The binder covered a largely helical surface of a MobA-like NTP transferase domain-containing protein from Sphingomonadaceae, where nonpolar side chains lay among charged ones. All structures and binding outcomes described here were computed predictions, and none came from an experimental measurement.

The target sequence was: MSDRLCIAIMAAGMARRFEGPKLDVEFSSKRLGRHAVDAALEFDTRNLVIVVGDACPKFAKEAEAEGIAKLLGNPEARLGLSGSIAVAMRHAVEINCEKLLLMLGDMPFVTSATLRLLADAATVGCPSAAKYPDGKAGIPVCLTVDQFAEMLPLLQGDRGVGSYLSARAQCLRVDVPVHELNDIDTRMDLAASKVTPSFRSEQSGTVQHGKIRS

The starting design, a 63-residue minibinder, was: MRERAEELLARILAEPGKSEEETVELVFLQLEFLDSKNFTDEDWEDLIRRAEELEKRIKEANQ

A model of the two together, with the target as the first chain:
């Protein structure tokens, strides 16, 4: 009996930087959105999807072309994240998955170990979610199909996952290293991340980022 | 008809003891309801009929 897990990366946001979608900007030697794909692939999963809007990021097209992810279109992308979640839920039930693990494309630090903890912890009646510093639960989150039915009536605009999780008596809030929960939001975040010791000889005096720097 | 469908789906959600198959069927109906912007009267009648059939099966199984 296989564990039927679908992993969905939310990538339908319209945020842009300079030459295209934010998720296509280089971060730590690859496109920002590729980090989430790579973390999911360490699960050896067969059901990885990327939810995209009208403008499909290049990282998503590349993952599809490599045969490692399917793309799902979100016709309600401008209405917020809730439409993308509904698209992922539809796909999960269509392919008979028992669990849906939600990730954001702009959170490059989430590890496969964290995803495994979340996927293993979710059960019927009890979703699992990352515990944020304020104690609230949030994405990445793992849901079972019974929670789809509970959430769908509540999904409108940007309101949904956090509110649903906060209202439940039963939700496993998983302790995750706090840095894994950082998203890449601003030009400053991206610029700081591109200063890396991999250019060995450069010294900016104050900033090292990425693989071996700070 | 939208209100009728919405009330019916909420009633089905509240039923205890749904099987996984019944829950998946409810999820599909909920997704159709969310995608109902351009529903005709026939579309609403079909959704309501399928939801009523699901509710009946759930209630009979709980007897």
């Amino acid at each position: 009996m296989s564990d039927r897990l679908c992993i969905a990366i939310m990538a339908a946001g319209m945020a842009r930087r300079f030459e295209g979608p934010k998720l296509d900007v280089e971060f730590s030697s690859k496109r920002l959105g590729r980090h989430a794909v790579d973390a999911a692939l360490e699960f050896d999963t067969r059901n990885l999807v990327i939810v995209v809007g009208d403008a499909c990021p290049k990282f998503a097209k590349e993952a599809e072309a490599e045969g490692i992810a399917k793309l799902l279109g979100n016709p309600e992308a401008r209405l917020g994240l809730s439409g993308s979640i509904a698209v992922a839920m539809r796909h999960a039930v269509e392919i008979n998955c028992e669990k849906l693990l939600l990730m954001l494309g702009d959170m490059p630090f989430v590890t496969s170990a964290t995803l495994r903890l979340l996927a293993d912890a979710a059960t019927v009646g009890c979703p699992s979610a990352a515990k944020y510093p304020d104690g609230k639960a949030g994405i990445p989150v793992c849901l079972t199909v019974d929670q789809f039915a509970e959430m769908l009536p509540l999904l409108q605009g940007d309101r949904g996952v956090g509110s649903y999780l906060s209202a439940r008596a039963q939700c496993l809030r998983v302790d995750v290293p706090v840095h894994e929960l950082n998203d890449i939001d601003t030009r400053m975040d991206l610029a700081a991340s591109k200063v890396t010791p991999s250019f060995r000889s450069e010294q900016s005096g104050t900033v090292q980022h990425g693989k071996i720097r700070s | 008809m939208r209100e009728r469908a919405e009330e019916l789906l909420a009633r089905i959600l509240a039923e205890p003891g749904k099987s996984e198959e019944e829950t998946v069927e409810l999820v599909f109906l909920q997704l159709e309801f969310l995608d109902s912007k351009n529903f005709t009267d026939e579309d609403w009648e079909d959704l309501i009929r399928r939801a009523e059939e699901l509710e009946k099966r759930i209630k009979e199984a709980n007897q």

The binder met the target mainly through its second helix. Its T23, V27, F28 and L31 lay against a patch formed by target residues R90, V93, E94, V145, F148, A149 and L152. Binder Q30 hydrogen-bonded to the backbone of target A149, and binder D35 formed a salt bridge with target R90. From the first helix, L13 rested on target A149 and E150. Each trial made one replacement in the incumbent, the best design up to that point, and was judged against it.

For the first variant, L26→V in the second helix, the predicted verdict was a severely impaired binder. The leucine had only grazed target A149, yet with valine no reliable pose emerged. So slight a contact did not explain the loss. Valine is shorter and branches at the β-carbon, which suits helices poorly, so it may have disturbed the binder's own structure. The starting design remained the incumbent.

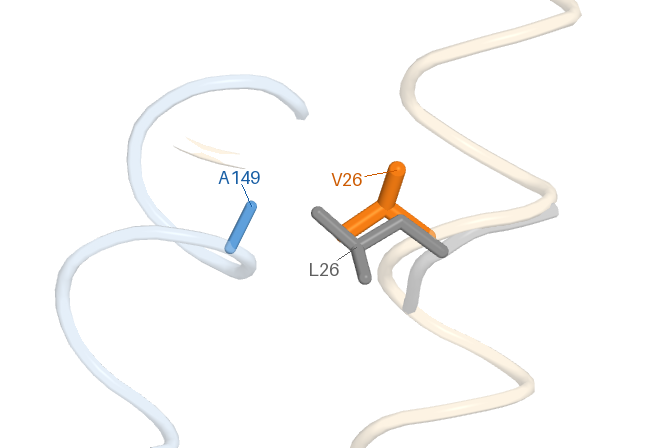
L26→V beside target A149, with the old side chain in gray, the new one in orange and target residues in blue. In every panel, a dashed line is a polar contact in that particular model; a bond that most other predictions lack is treated as absent in the text.

Once L34→R was in the sequence, predicted affinity was higher. Near the end of the second helix, the leucine had made only marginal contact with target L152. Arginine lay against target A86 and L155 and hydrogen-bonded to the L155 backbone. Its long aliphatic stem and polar tip plausibly let it reach surface that leucine had left uncovered. The replacement was carried forward.

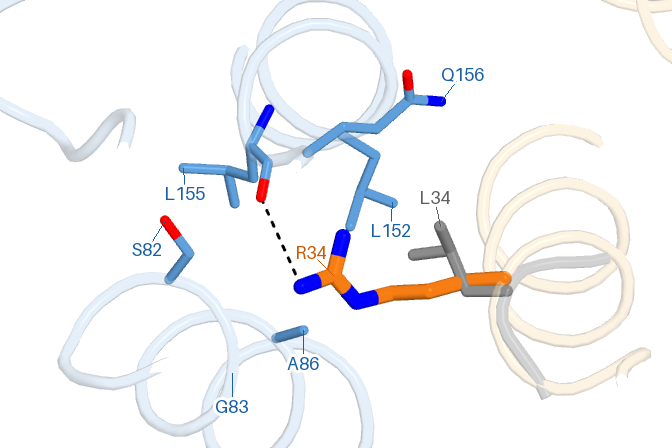
L34→R with target S82, G83, A86, L152, L155 and Q156.

In the next prediction, F28→M made binding stronger. The phenylalanine, midway along the second helix, had contacted target V93 and E94. Methionine kept only V93, while the backbone of binder L31 gained a hydrogen bond to target R90. A flexible chain may have settled against the valine more easily than a rigid ring, without pressing nonpolar bulk against the glutamate. The design carrying L34→R + F28→M became the incumbent.

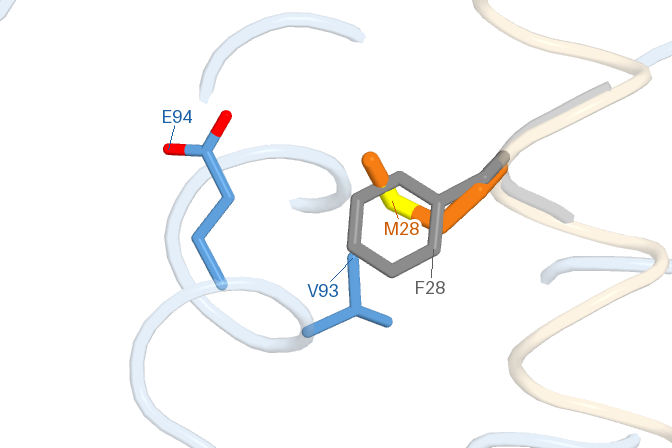
F28→M with target V93 and E94.

The V24→L variant was predicted to be an impaired binder and was discarded. Early in the second helix, valine had lightly brushed target V93 and V145, and leucine made fuller contact with both. The added nonpolar contact did not account for the decline, although a larger side chain might have hindered the seating of the helix.

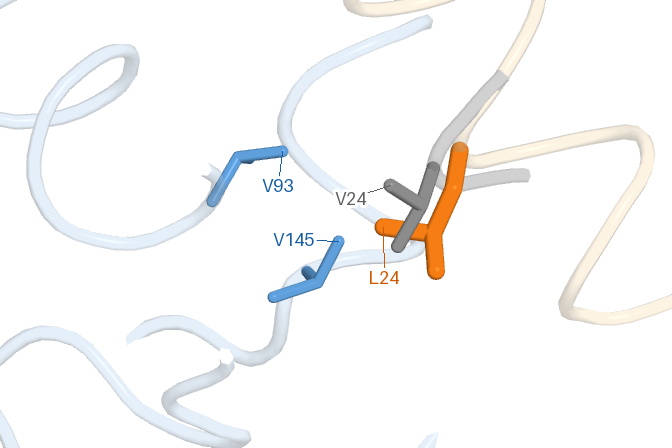
V24→L with target V93 and V145.

With M28→L in place, expected affinity was essentially unchanged, and the incumbent kept its methionine. Leucine covered target V93 as methionine had, but the hydrogen bond between the binder's L31 backbone and target R90 disappeared. That bond was therefore unlikely to be the main reason for methionine's advantage over phenylalanine. A medium-sized, nonaromatic side chain on V93 seemed the better explanation.

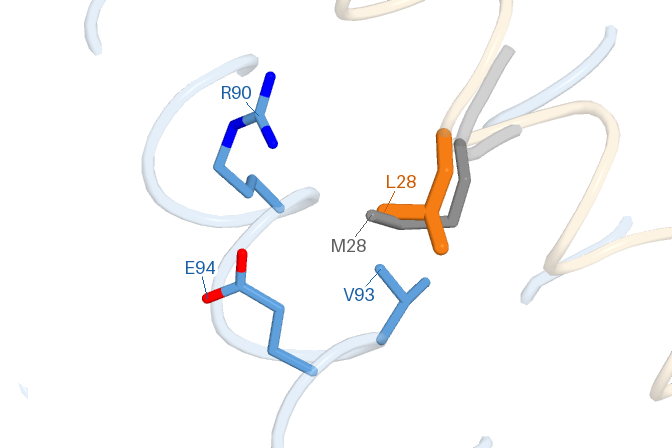
M28→L with target R90, V93 and E94.

Tried again on the current incumbent, L26→V made predicted binding far weaker and was again set aside. This time a pose was obtained, in which valine skimmed target A149 just as leucine had. Binder T23 gained a contact with target D146, binder V27 lost target V93, and binder E20 no longer lay near the like charge of target E98. These mixed shifts hardly explained so large a loss, and an effect within the binder remained the more plausible inference.

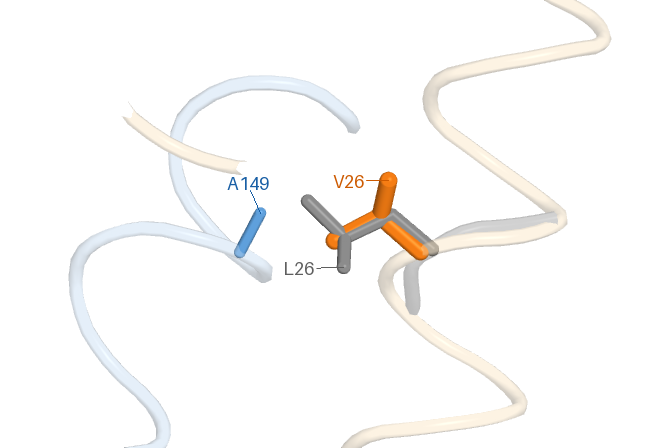
L26→V in the binder carrying R34 and M28, with target A149.

For R34→M, the modelled verdict was a roughly equivalent binder, so arginine stayed. Methionine retained target A86 and touched L152, but gave up both the packing and the hydrogen bond at L155. Binder V27 also lost its contact with target V93. Neither the positive charge nor the hydrogen bond thus appeared essential at position 34. What arginine and methionine shared, and the original leucine lacked, was the reach to lie against A86.

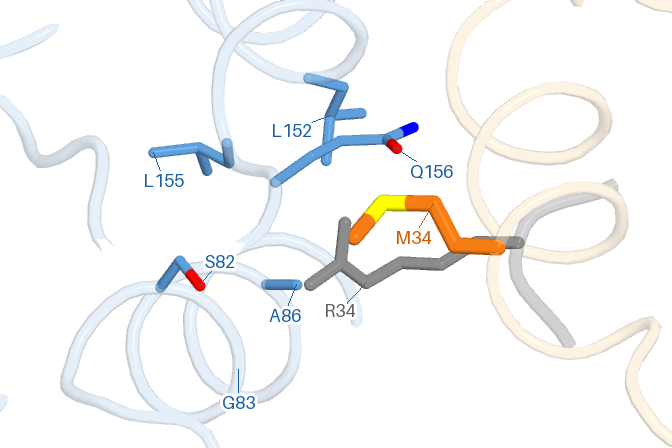
R34→M with target S82, G83, A86, L152, L155 and Q156.

Once Q30→I was introduced, computed affinity fell sharply. From the second helix, the glutamine had packed against target A149 and L152 while hydrogen-bonding to the A149 backbone. Isoleucine cannot make that bond, and the binder adopted a different pose, with the new residue against target Y164 and L165. This suggested that the glutamine helped fix the helix in position. The incumbent was retained.

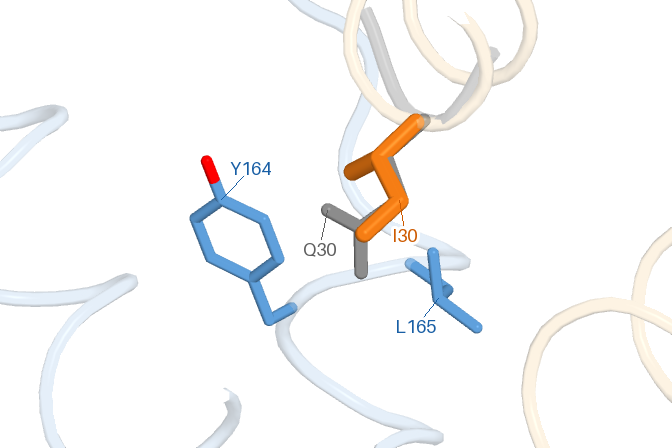
Q30→I with target Y164 and L165, the old binder being laid onto the new pose.

According to the prediction, F33→Y made little difference to binding, and it was not adopted. Neither ring held a consistent contact with the target from this site on the second helix, so the added hydroxyl found no lasting partner there. The hydrogen bond from target R90 to the binder's L31 backbone was lost, once more without evident cost.

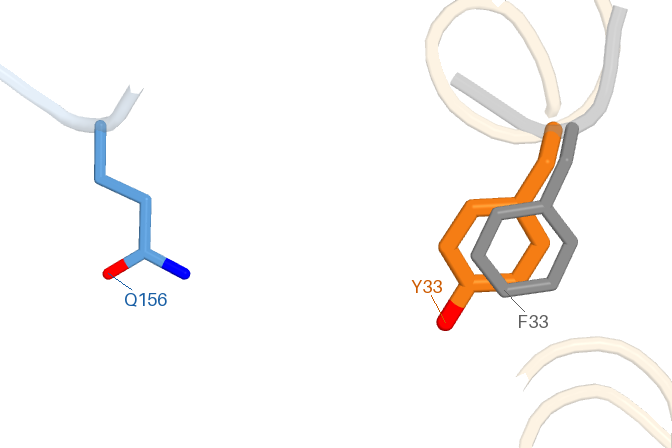
F33→Y with target Q156.

The R34→N variant was predicted to be a poorer binder, and arginine was kept. The short, polar asparagine hydrogen-bonded to the backbone of target L152 but lost A86 and L155. Binder Q30 gained contact with target P153 while losing its hydrogen bond to A149. Binder V27 left target V93, and binder E20 was no longer close to target E98. A backbone hydrogen bond from position 34 was apparently no substitute for a long side chain resting on A86.

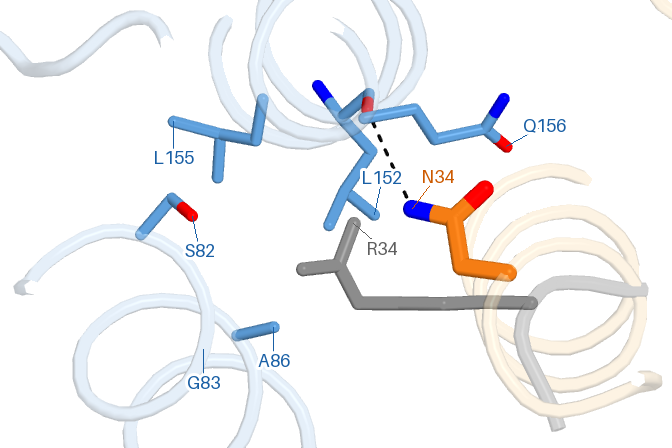
R34→N with target S82, G83, A86, L152, L155 and Q156.

With L31→F in the second helix, predicted affinity was lower, and the incumbent stood. Leucine had packed against target R90 and L152, with its backbone hydrogen-bonded to R90. Phenylalanine kept the packing and extended it to target A86 and M89, but the hydrogen bond was gone. Binder R34 also lost target A86, and binder V27 lost target V93. The ring seemed to have gained its contacts by crowding out those of its neighbours.

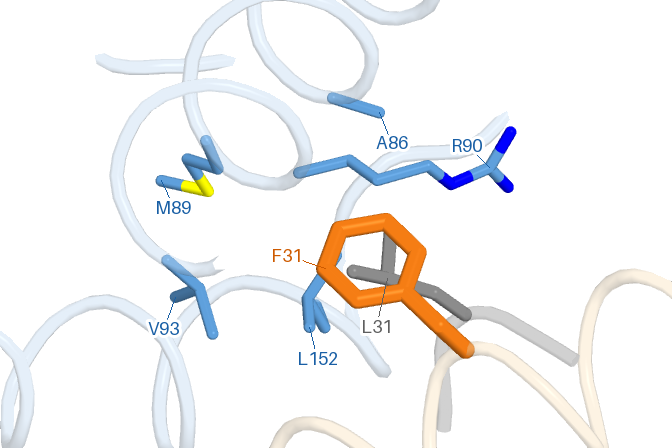
L31→F with target A86, M89, R90, V93 and L152.

In the prediction for L13→I, binding became weaker, so leucine remained. Both isomers packed against target A149 and E150 from the first helix, and the contacts therefore offered no explanation. The β-branch of isoleucine may have fitted the helix or the local surface less well.

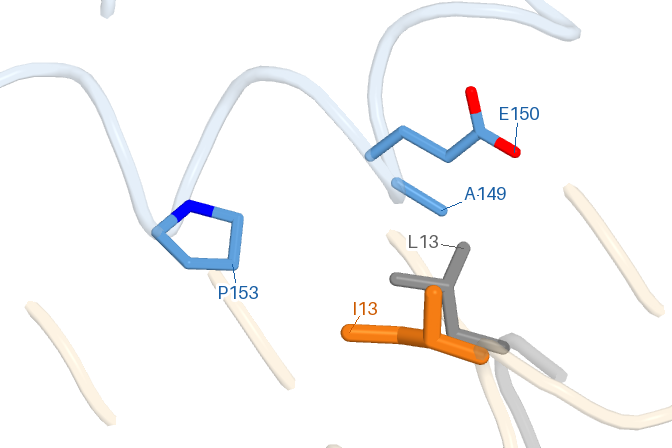
L13→I with target A149, E150 and P153.

For Q30→L, the computed verdict was a greatly impaired binder, and the replacement was dropped. The pose changed, and leucine held no persistent target contact in place of the glutamine's interactions with A149 and L152. Since leucine suits helices well and is close to glutamine in size, β-branching alone was unlikely to explain the earlier result with isoleucine. The missing amide was the more probable common cause.

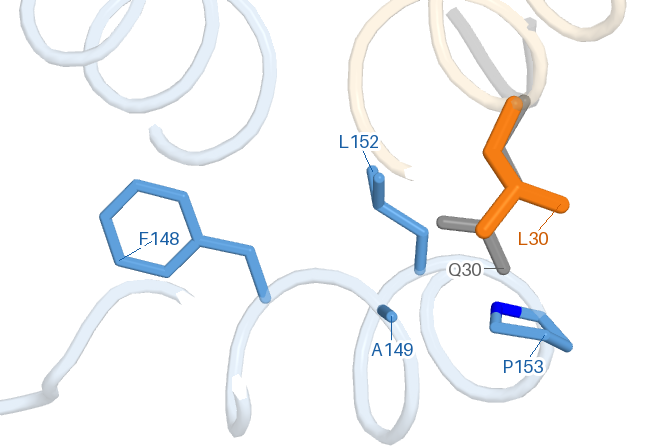
Q30→L with target F148, A149, L152 and P153.

Once F33→N was in the sequence, expected affinity was far lower, and the incumbent was unchanged. The phenylalanine had lacked any stable target contact, yet the asparagine variant could not be placed with confidence. Interface contacts could not account for this. Because tyrosine had been tolerated, a large ring may have supported the binder's own packing, which a small polar residue with low helix propensity would do poorly.

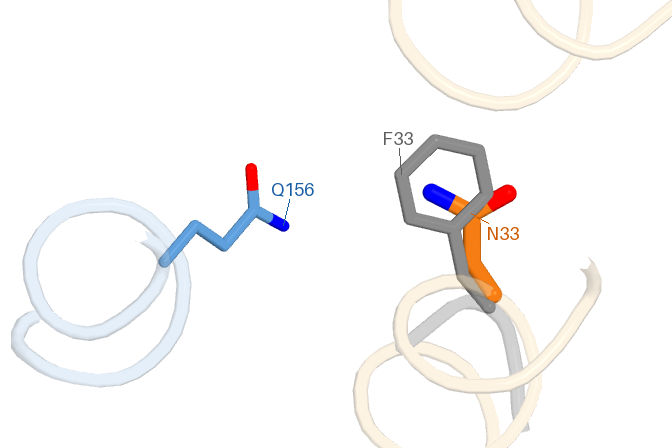
F33→N with target Q156, the variant being laid onto the earlier design's pose.

On its prediction, Q30→F made binding much weaker, and it was not kept. No dependable pose remained in which to examine contacts. The ring could not reproduce the glutamine's hydrogen bond to target A149, and it may also have been too bulky beside L152. Like isoleucine and leucine, it offered only nonpolar surface at a site that apparently called for a polar group.

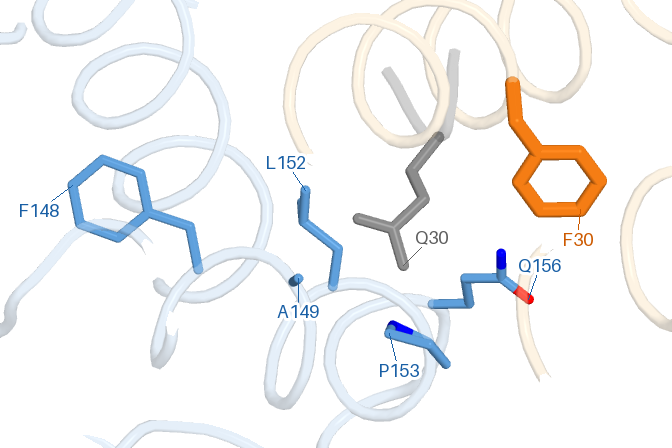
Q30→F with target F148, A149, L152, P153 and Q156, the variant being laid onto the earlier design's pose.

The best design overall carried L34→R + F28→M. It was predicted to bind far better than the starting design, and its interface was modelled with confidence. Besides the contacts at those two positions, it showed a salt bridge between binder E20 and target R4, although E20 also lay near the negatively charged target E98.

Its sequence was: MRERAEELLARILAEPGKSEEETVELVMLQLEFRDSKNFTDEDWEDLIRRAEELEKRIKEANQ

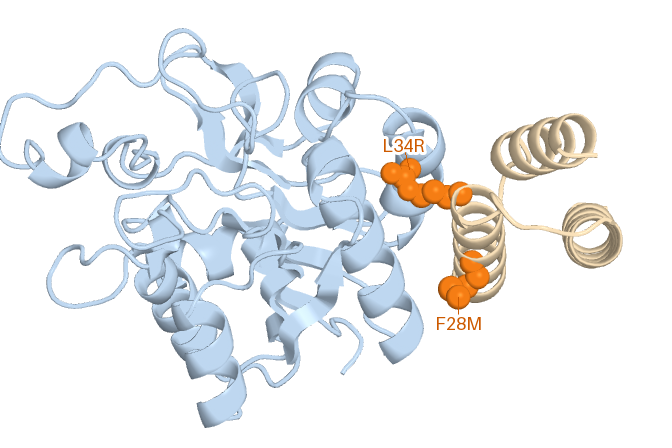
The final complex, with the target in pale blue, the binder in pale orange and the side chains that differ from the start as orange spheres.

For this target, the predictions favored a binder helix that covered the nonpolar patch around V93, A149 and L152 and held a glutamine at position 30, hydrogen-bonded to the backbone of target A149. They favored a long side chain at position 34, arginine or methionine, reaching target A86, and a medium-sized nonpolar one at position 28, methionine or leucine, on target V93. Leucine was preferred at position 31, against target R90 and L152, and at position 13, against target A149 and E150. Binder T23, V27 and the D35 salt bridge to target R90 also carried the interface, but were never varied. The predictions disfavored nonpolar replacements at 30, asparagine at 34, added bulk at 24 or 31, and β-branched residues at 13 or 26. They also favored keeping leucine at 26 and an aromatic ring at 33, although neither made much contact with the target.